# Mutating a minibinder against a Butyrivibrio DUF4364 protein

The target is a DUF4364 domain-containing protein from Butyrivibrio.

Target sequence: MSSQYLTLYKMIVLYMLRRCEVPLSKSQIYDFILEKEYTTFLTLQEVFSELASSELVIEKTVANRTFLEITKEGDETLNYFGNRINPSIRQQIDEYLRDNSMKLRNETAIQGDYHKTAENEYTVRLVAKENGQNLVDISLPVPTEEIAQSICDKWQEKNADIYQYLINQLMMD

Starting binder sequence: MSAKAFALAANAILRKIDKDPELVSDSDDNVEAQEEMKAEIAELIRKGEESADQDPVLAEILRDFKYYLRYKRREARERRQ

Predicted starting complex, target first:
Amino acid sequence: MSSQYLTLYKMIVLYMLRRCEVPLSKSQIYDFILEKEYTTFLTLQEVFSELASSELVIEKTVANRTFLEITKEGDETLNYFGNRINPSIRQQIDEYLRDNSMKLRNETAIQGDYHKTAENEYTVRLVAKENGQNLVDISLPVPTEEIAQSICDKWQEKNADIYQYLINQLMMD
Amino acid sequence: MSAKAFALAANAILRKIDKDPELVSDSDDNVEAQEEMKAEIAELIRKGEESADQDPVLAEILRDFKYYLRYKRREARERRQ
């Protein structure tokens, strides 16, 4: 692939990060770019690697999930080269971010992940944030990866009910 | 398995899921196809894990693939509900 081709996808990612009010996960960026068939999974791996090594983004990995934020240098780079993104692509990005705004905020605010901690033990971490601050931060040991995955997936749906249950049981008599 | 070979196979799986998101749901309508997709995913992950300790690039790609699959599974579940 030419450097010009890779540069376009770098600018697309930087533009998404500039326009979004919350950090984006790699998965959310994959969802948009692969759905539009702009490029392949392999090419995006190269794009992310080059953006991070050039310090155009900051990567933050929380429980094996990686979020990206644009840096000042990344923003300046986008100013110089962002005209490579034609207006139709910019509109598609803006529409995606608008149409998925609740899902994007929930991915950042409602986090469930796990890691192996021993031979037959996984530790699940469940976080729910409000206004950038942790409202709930729970760690649970479970015996299998399948159970850990199920808990993390259900957390996205159940977090509010669980929080309310905790408040009802522990903080209110 | 090389990082490039893994990424190409992962891309092929992700294209199937994009065309038919129900392949990663737990609905009753496509159980046979869903089990075939699970087996294909599990085999690719197994192959990637065999080499990931010796290949940091593959380890990163494997991690990203696993979390993107979780994202797509959650999306399919939410669509049903």

All structures and outcomes here are computed predictions, with no binding measurements behind them.

## Trial 1: R70I

Would R70I hurt how this binder sticks to the target? Yes, it is predicted to hurt. Neither the starting design nor this helix 3 variant can be placed reliably on the target, so contacts cannot explain the drop. The binder keeps R70.

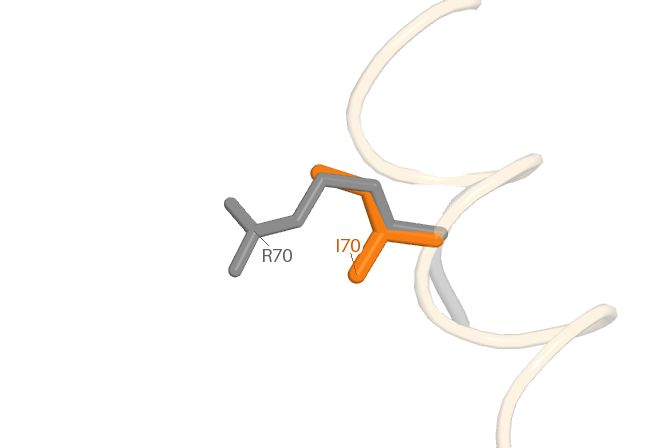
R70I, with the old binder laid onto the new pose, the old side chain gray and the new one orange; target residues, otherwise blue, are too distant to appear. Each close-up shows one of several predicted models, with close polar atoms joined by dashes; the text goes by what most predictions agree on, which may be fewer bonds.

## Trial 2: Y67N

Is the Y67N variant going to bind the target worse? No, it is predicted to bind far better, and it becomes the best design so far. The binder now has a credible position on the target, where N67 in helix 3 rests against target N64 and hydrogen-bonds to its backbone. A short amide plausibly fits against this loop where a tyrosine ring is too bulky.

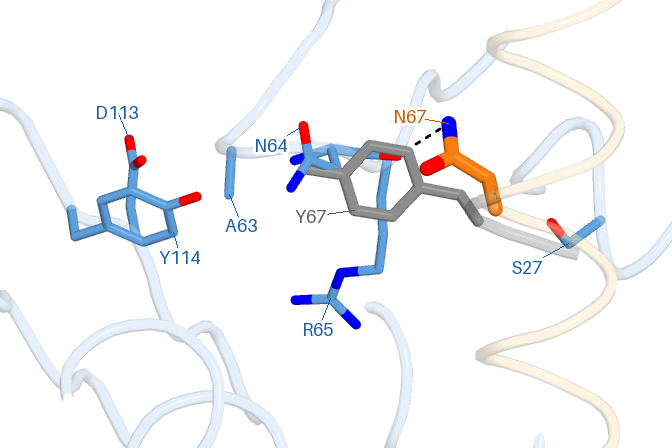
Y67N with target S27, A63, N64, R65, D113 and Y114.

## Trial 3: E75L

Could E75L weaken the interaction with the target? Unlikely; it is expected to strengthen it, and the mutation is kept. In helix 3, E75 forms a salt bridge with target K103 but also sits near the negative target D31. Leucine only grazes these residues, which suggests that removing the repulsion is worth more than the lost salt bridge.

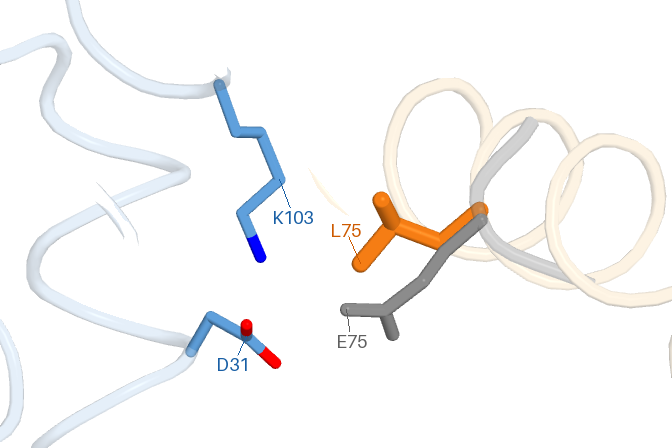
E75L beside target D31 and K103.

## Trial 4: Y68L

Does Y68L undermine what the best design so far does well? No, the prediction is that it builds on it, so L68 stays. The helix 3 tyrosine lies against target S27, Y30, D31 and L34 and hydrogen-bonds to D31. Leucine gives up that bond and L34 while reaching target F41, and its smaller size may let the helix settle better. Elsewhere, target E107 trades a salt bridge with binder R74 for a hydrogen bond with binder Y71.

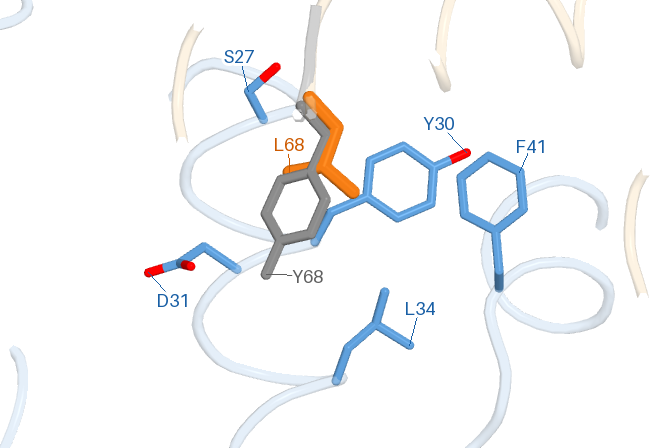
Y68L among target S27, Y30, D31, L34 and F41.

## Trial 5: I61K and R77N

Would I61K with R77N hurt the binder's hold on the target? No, the pair is predicted to have no real effect, and neither helix 3 mutation is kept. I61 touches target F41 and Q45, whereas lysine leaves F41 and hydrogen-bonds to Q45. N77 loses the salt bridge that arginine makes with target D153. Gains and losses may cancel, or each may matter little.

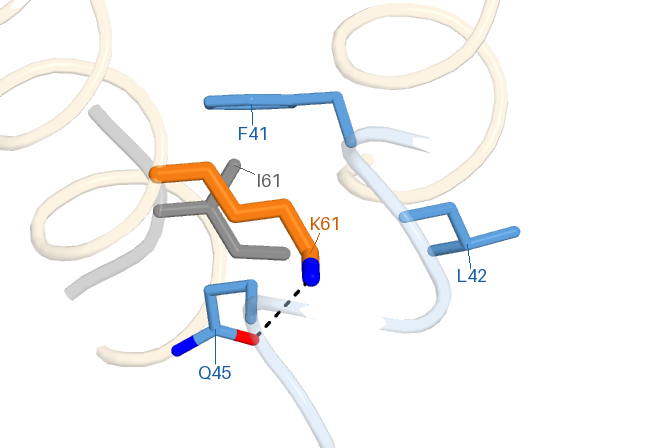
I61K near target F41, L42 and Q45.

## Trial 6: I61N and R74K

Is the variant with I61N and R74K going to bind worse? No, it is predicted to bind better, and both helix 3 mutations join the best design so far. N61 retains isoleucine's contacts with target F41 and Q45. K74 still meets target Q156 but avoids arginine's closeness to the positive target R65. In helix 1, binder A7, R15 and D18 gain contacts with target F41, E37 and E35, respectively. This trial alone cannot divide the credit.

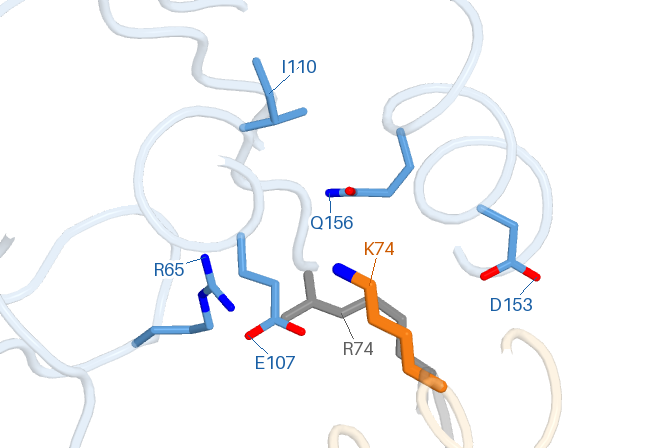
R74K with target R65, E107, I110, D153 and Q156.

## Trial 7: L68Y

Could L68Y weaken the interaction? Yes, it is predicted to weaken it greatly, so L68 remains. The restored tyrosine keeps leucine's contacts with target S27, Y30 and D31 and adds L34, but binder A7 loses target F41 and binder R15 loses target E37. The larger ring may hold helix 1 away from the surface. As in trial 4, leucine fares better here.

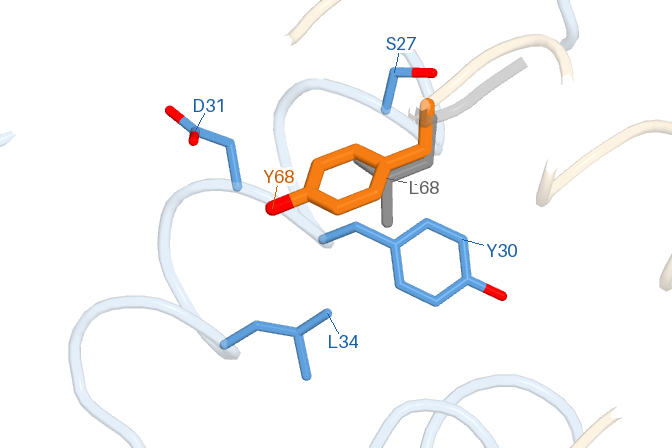
L68Y against target S27, Y30, D31 and L34.

## Trial 8: L75Q

Does L75Q undermine the best design so far? No, it is expected to keep pace, though L75 is retained. Leucine only brushes target D31, K103 and E107, while glutamine hydrogen-bonds to D31. Since nonpolar and neutral polar side chains do equally well, the gain in trial 3 probably comes from removing glutamate's charge.

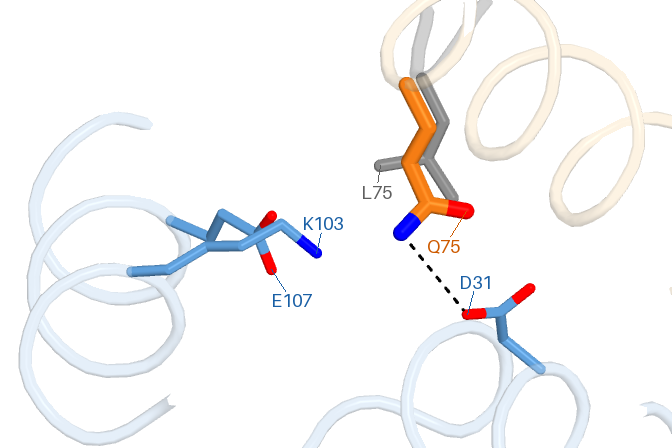
L75Q near target D31, K103 and E107.

## Trial 9: A7S

Would A7S hurt how the binder sticks? No, the prediction shows no real effect, and A7 stays. This helix 1 alanine sits against target F41 and L42. Serine keeps L42 and hydrogen-bonds to target Q45, while binder F65 and L68 pick up contact with F41. The site seems to have room for a small hydroxyl group without rewarding it.

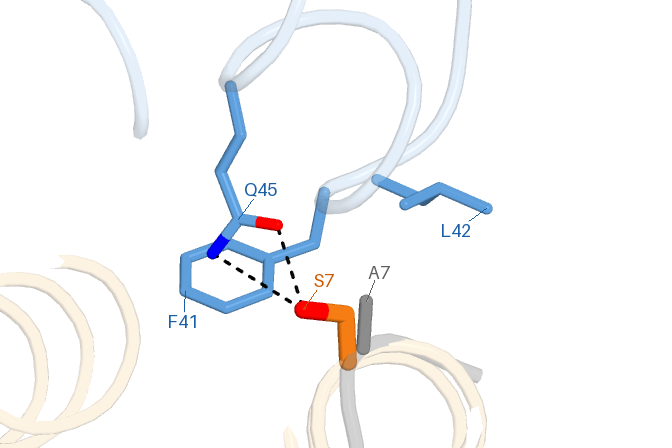
A7S beside target F41, L42 and Q45.

## Trial 10: L8S and N11A

Is the variant with L8S and N11A going to bind worse? Yes, predicted binding is far worse, and both helix 1 mutations are dropped. Binder L8 only skims target L42, and serine makes no lasting contact. N11 lies against target T40 and F41 and hydrogen-bonds to the F41 backbone, whereas alanine hardly reaches F41. Losing N11 looks the likelier cause, but neither mutation is tested alone.

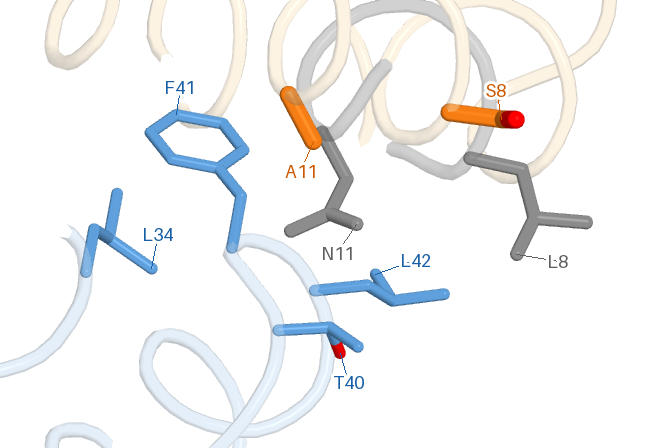
N11A and L8S with target L34, T40, F41 and L42.

## Trial 11: D64Y

Could D64Y weaken the interaction with the target? Yes, a large loss is predicted, so the aspartate stays. Binder D64, in helix 3, forms a salt bridge with target K26, hydrogen-bonds to target Y30 and nestles against Y30 and F41. With tyrosine, the binder can no longer be placed reliably. Both the missing charge and the added bulk could be responsible.

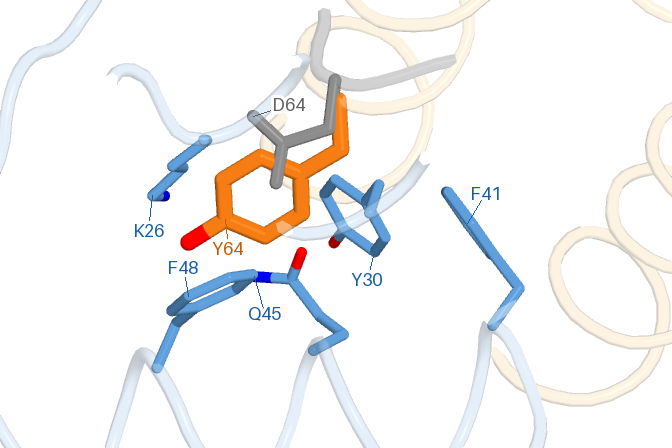
D64Y laid onto the earlier design's pose, with target K26, Y30, F41, Q45 and F48.

## Trial 12: A7S and K74R

Do A7S and K74R undermine the best design so far? No, the variant is predicted to keep pace, and it is not adopted. S7 again exchanges target F41 for a hydrogen bond to target Q45. R74 loses lysine's contact with target Q156 and approaches the positive target R65. Because A7S alone is neutral, K74R appears neutral too, pointing to I61N as the likelier source of the gain in trial 6.

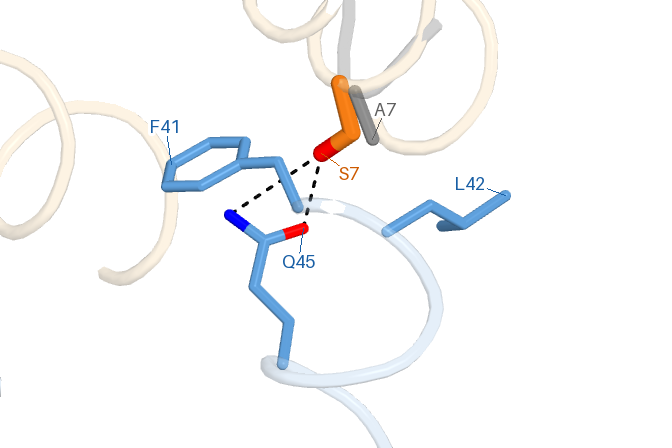
A7S with target F41, L42 and Q45.

## Trial 13: N61Y and L68F

Would N61Y with L68F hurt the binder's grip? Yes, the pair is predicted to hurt and is set aside. Y61 keeps target Q45 but moves from target F41 to L42. F68 adds target L34 to leucine's contacts, as tyrosine does. Binder R15 and D18 lose touch with target E37 and E35, so the rings may crowd helix 1 outward, though their separate effects are unknown.

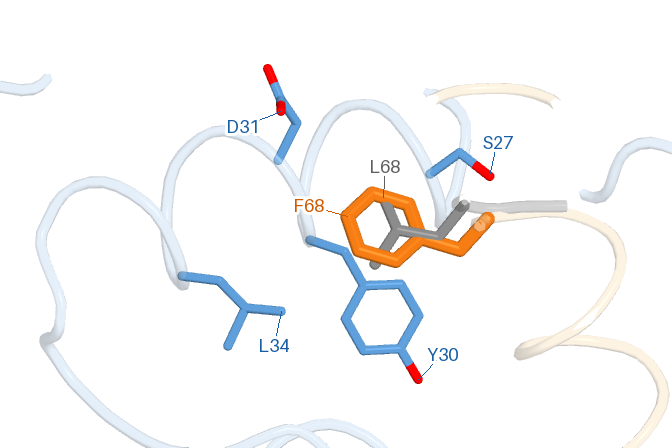
L68F against target S27, Y30, D31 and L34.

## Trial 14: R15V

Is the R15V variant going to bind worse? No, it is expected to bind about equally, and R15 stays. From helix 1, the arginine hydrogen-bonds to the backbone of target L34 and T39 and touches target E37. Valine has no stable target contact, while binder L8 and L68 gain contacts with target L42 and F41. Either these compensate or the arginine contributes little, so losing its contacts is a weak explanation for drops in other trials.

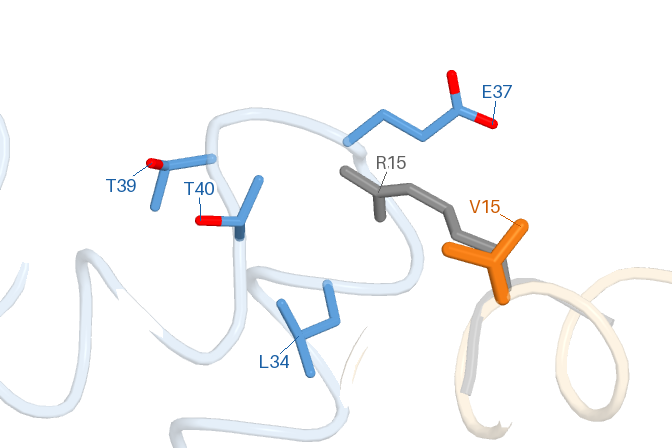
R15V near target L34, E37, T39 and T40.

## Trial 15: N61D

Could N61D weaken the interaction? Yes, the modelled interaction is much weaker, and N61 remains. Aspartate touches target F41 and Q45 just as asparagine does, though binder D64 loses F41 and binder R15 loses target E37. With the shape nearly unchanged, charge is the likely problem: a carboxylate is costly to shield from water, and binder E60 and D64 already make this stretch acidic.

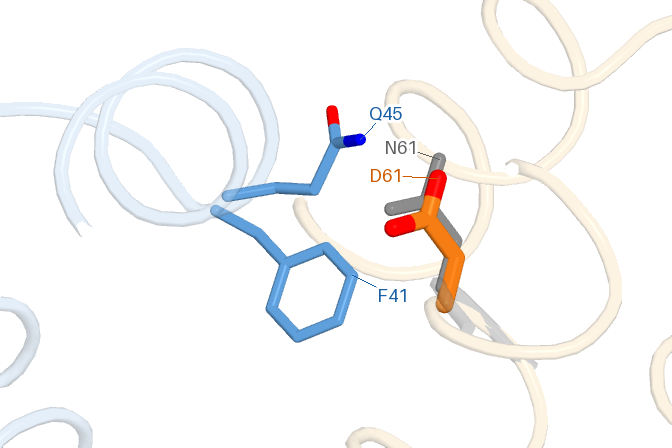
N61D beside target F41 and Q45.

## Trial 16: N11D and D18N

Do N11D and D18N undermine the best design so far? No, they keep pace in the prediction, and neither is kept. D11 preserves the contacts with target T40 and F41, including the backbone hydrogen bond, which suggests that a short acceptor is what this position needs. N18, further along helix 1, still touches target E35 and removes a like-charge pairing with target D31, without a net gain for the pair.

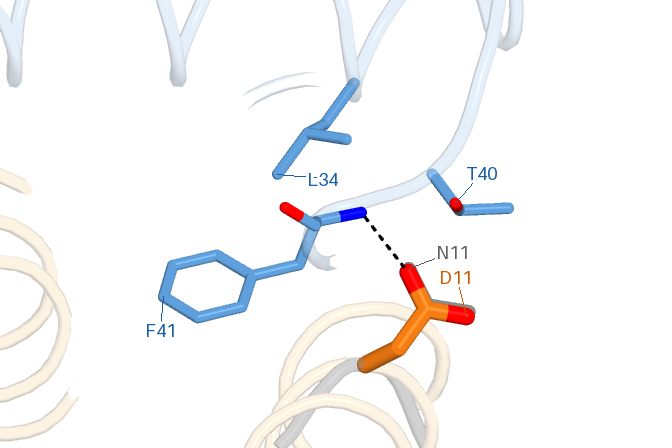
N11D with target L34, T40 and F41.

## Trial 17: E60W

Would E60W hurt how this binder sticks? Yes, it is predicted to hurt badly, so E60 stays. This helix 3 glutamate forms a salt bridge with target K26 and touches target Q45, despite lying near the negative target E59. With tryptophan the binder shifts, and the ring meets target L8, I12 and I89, while binder R15 and D18 lose contacts. A large hydrophobic group in place of the salt bridge apparently favors a different, poorer fit.

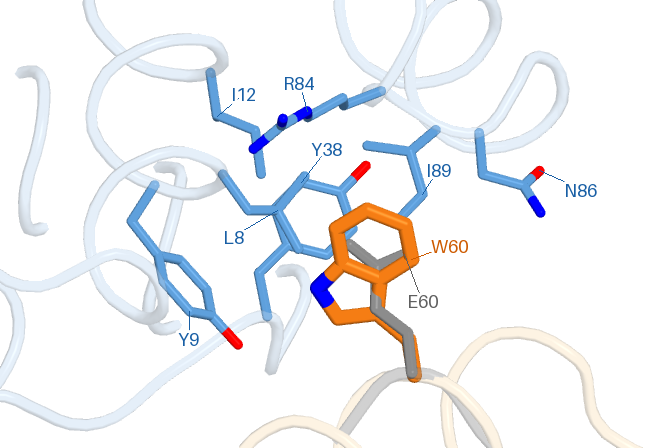
E60W, with the old binder laid onto the new pose, among target residues including L8, I12 and I89.

## Trial 18: A7E

Is the A7E variant going to bind worse? Yes, it is predicted to bind far worse, and A7 is retained. Alanine tucks against target F41 and L42, whereas the glutamate variant has no dependable placement. Since serine is tolerated, glutamate's length or charge probably conflicts with this hydrophobic spot.

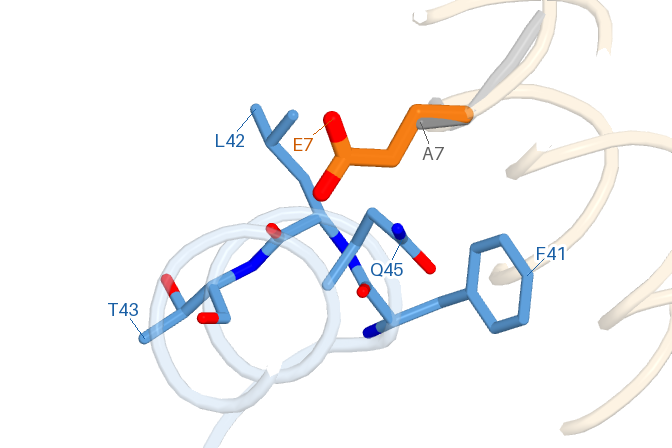
A7E laid onto the earlier design's pose, with target F41, L42, T43 and Q45.

## The resulting design and the target's preferences

The best design overall comes from trial 6. It carries I61N, Y67N, Y68L, R74K and E75L and is predicted to bind far better than the start.

Final binder sequence: MSAKAFALAANAILRKIDKDPELVSDSDDNVEAQEEMKAEIAELIRKGEESADQDPVLAENLRDFKNLLRYKRKLARERRQ

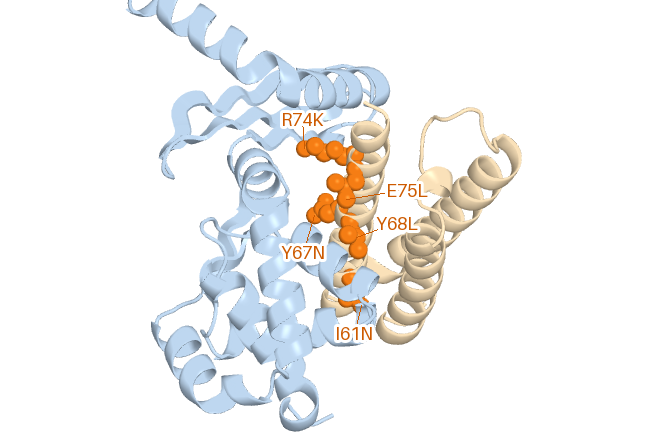
The whole final complex, with the target pale blue, the binder pale orange and side chains that differ from the start as orange spheres.

The predictions favor a binder whose helices 1 and 3 surround target F41 with compact side chains. On helix 1, that means alanine or serine at position 7 and, probably, asparagine or aspartate at 11 to accept a hydrogen bond from the F41 backbone.

On helix 3, they favor acidic E60 and D64 facing target K26, a neutral amide at 61, and asparagine at 67 against the backbone of target N64. Leucine suits binder position 68, beside target Y30, and an uncharged residue suits 75, near target D31. Binder R70, which pairs with target D113 in the final model, seems worth keeping, while positions 15 and 74 appear more forgiving.

The changes to avoid, by these predictions, are negative charge at binder positions 7, 61 and 75, and large aromatic rings at 60, 64, 67 and 68.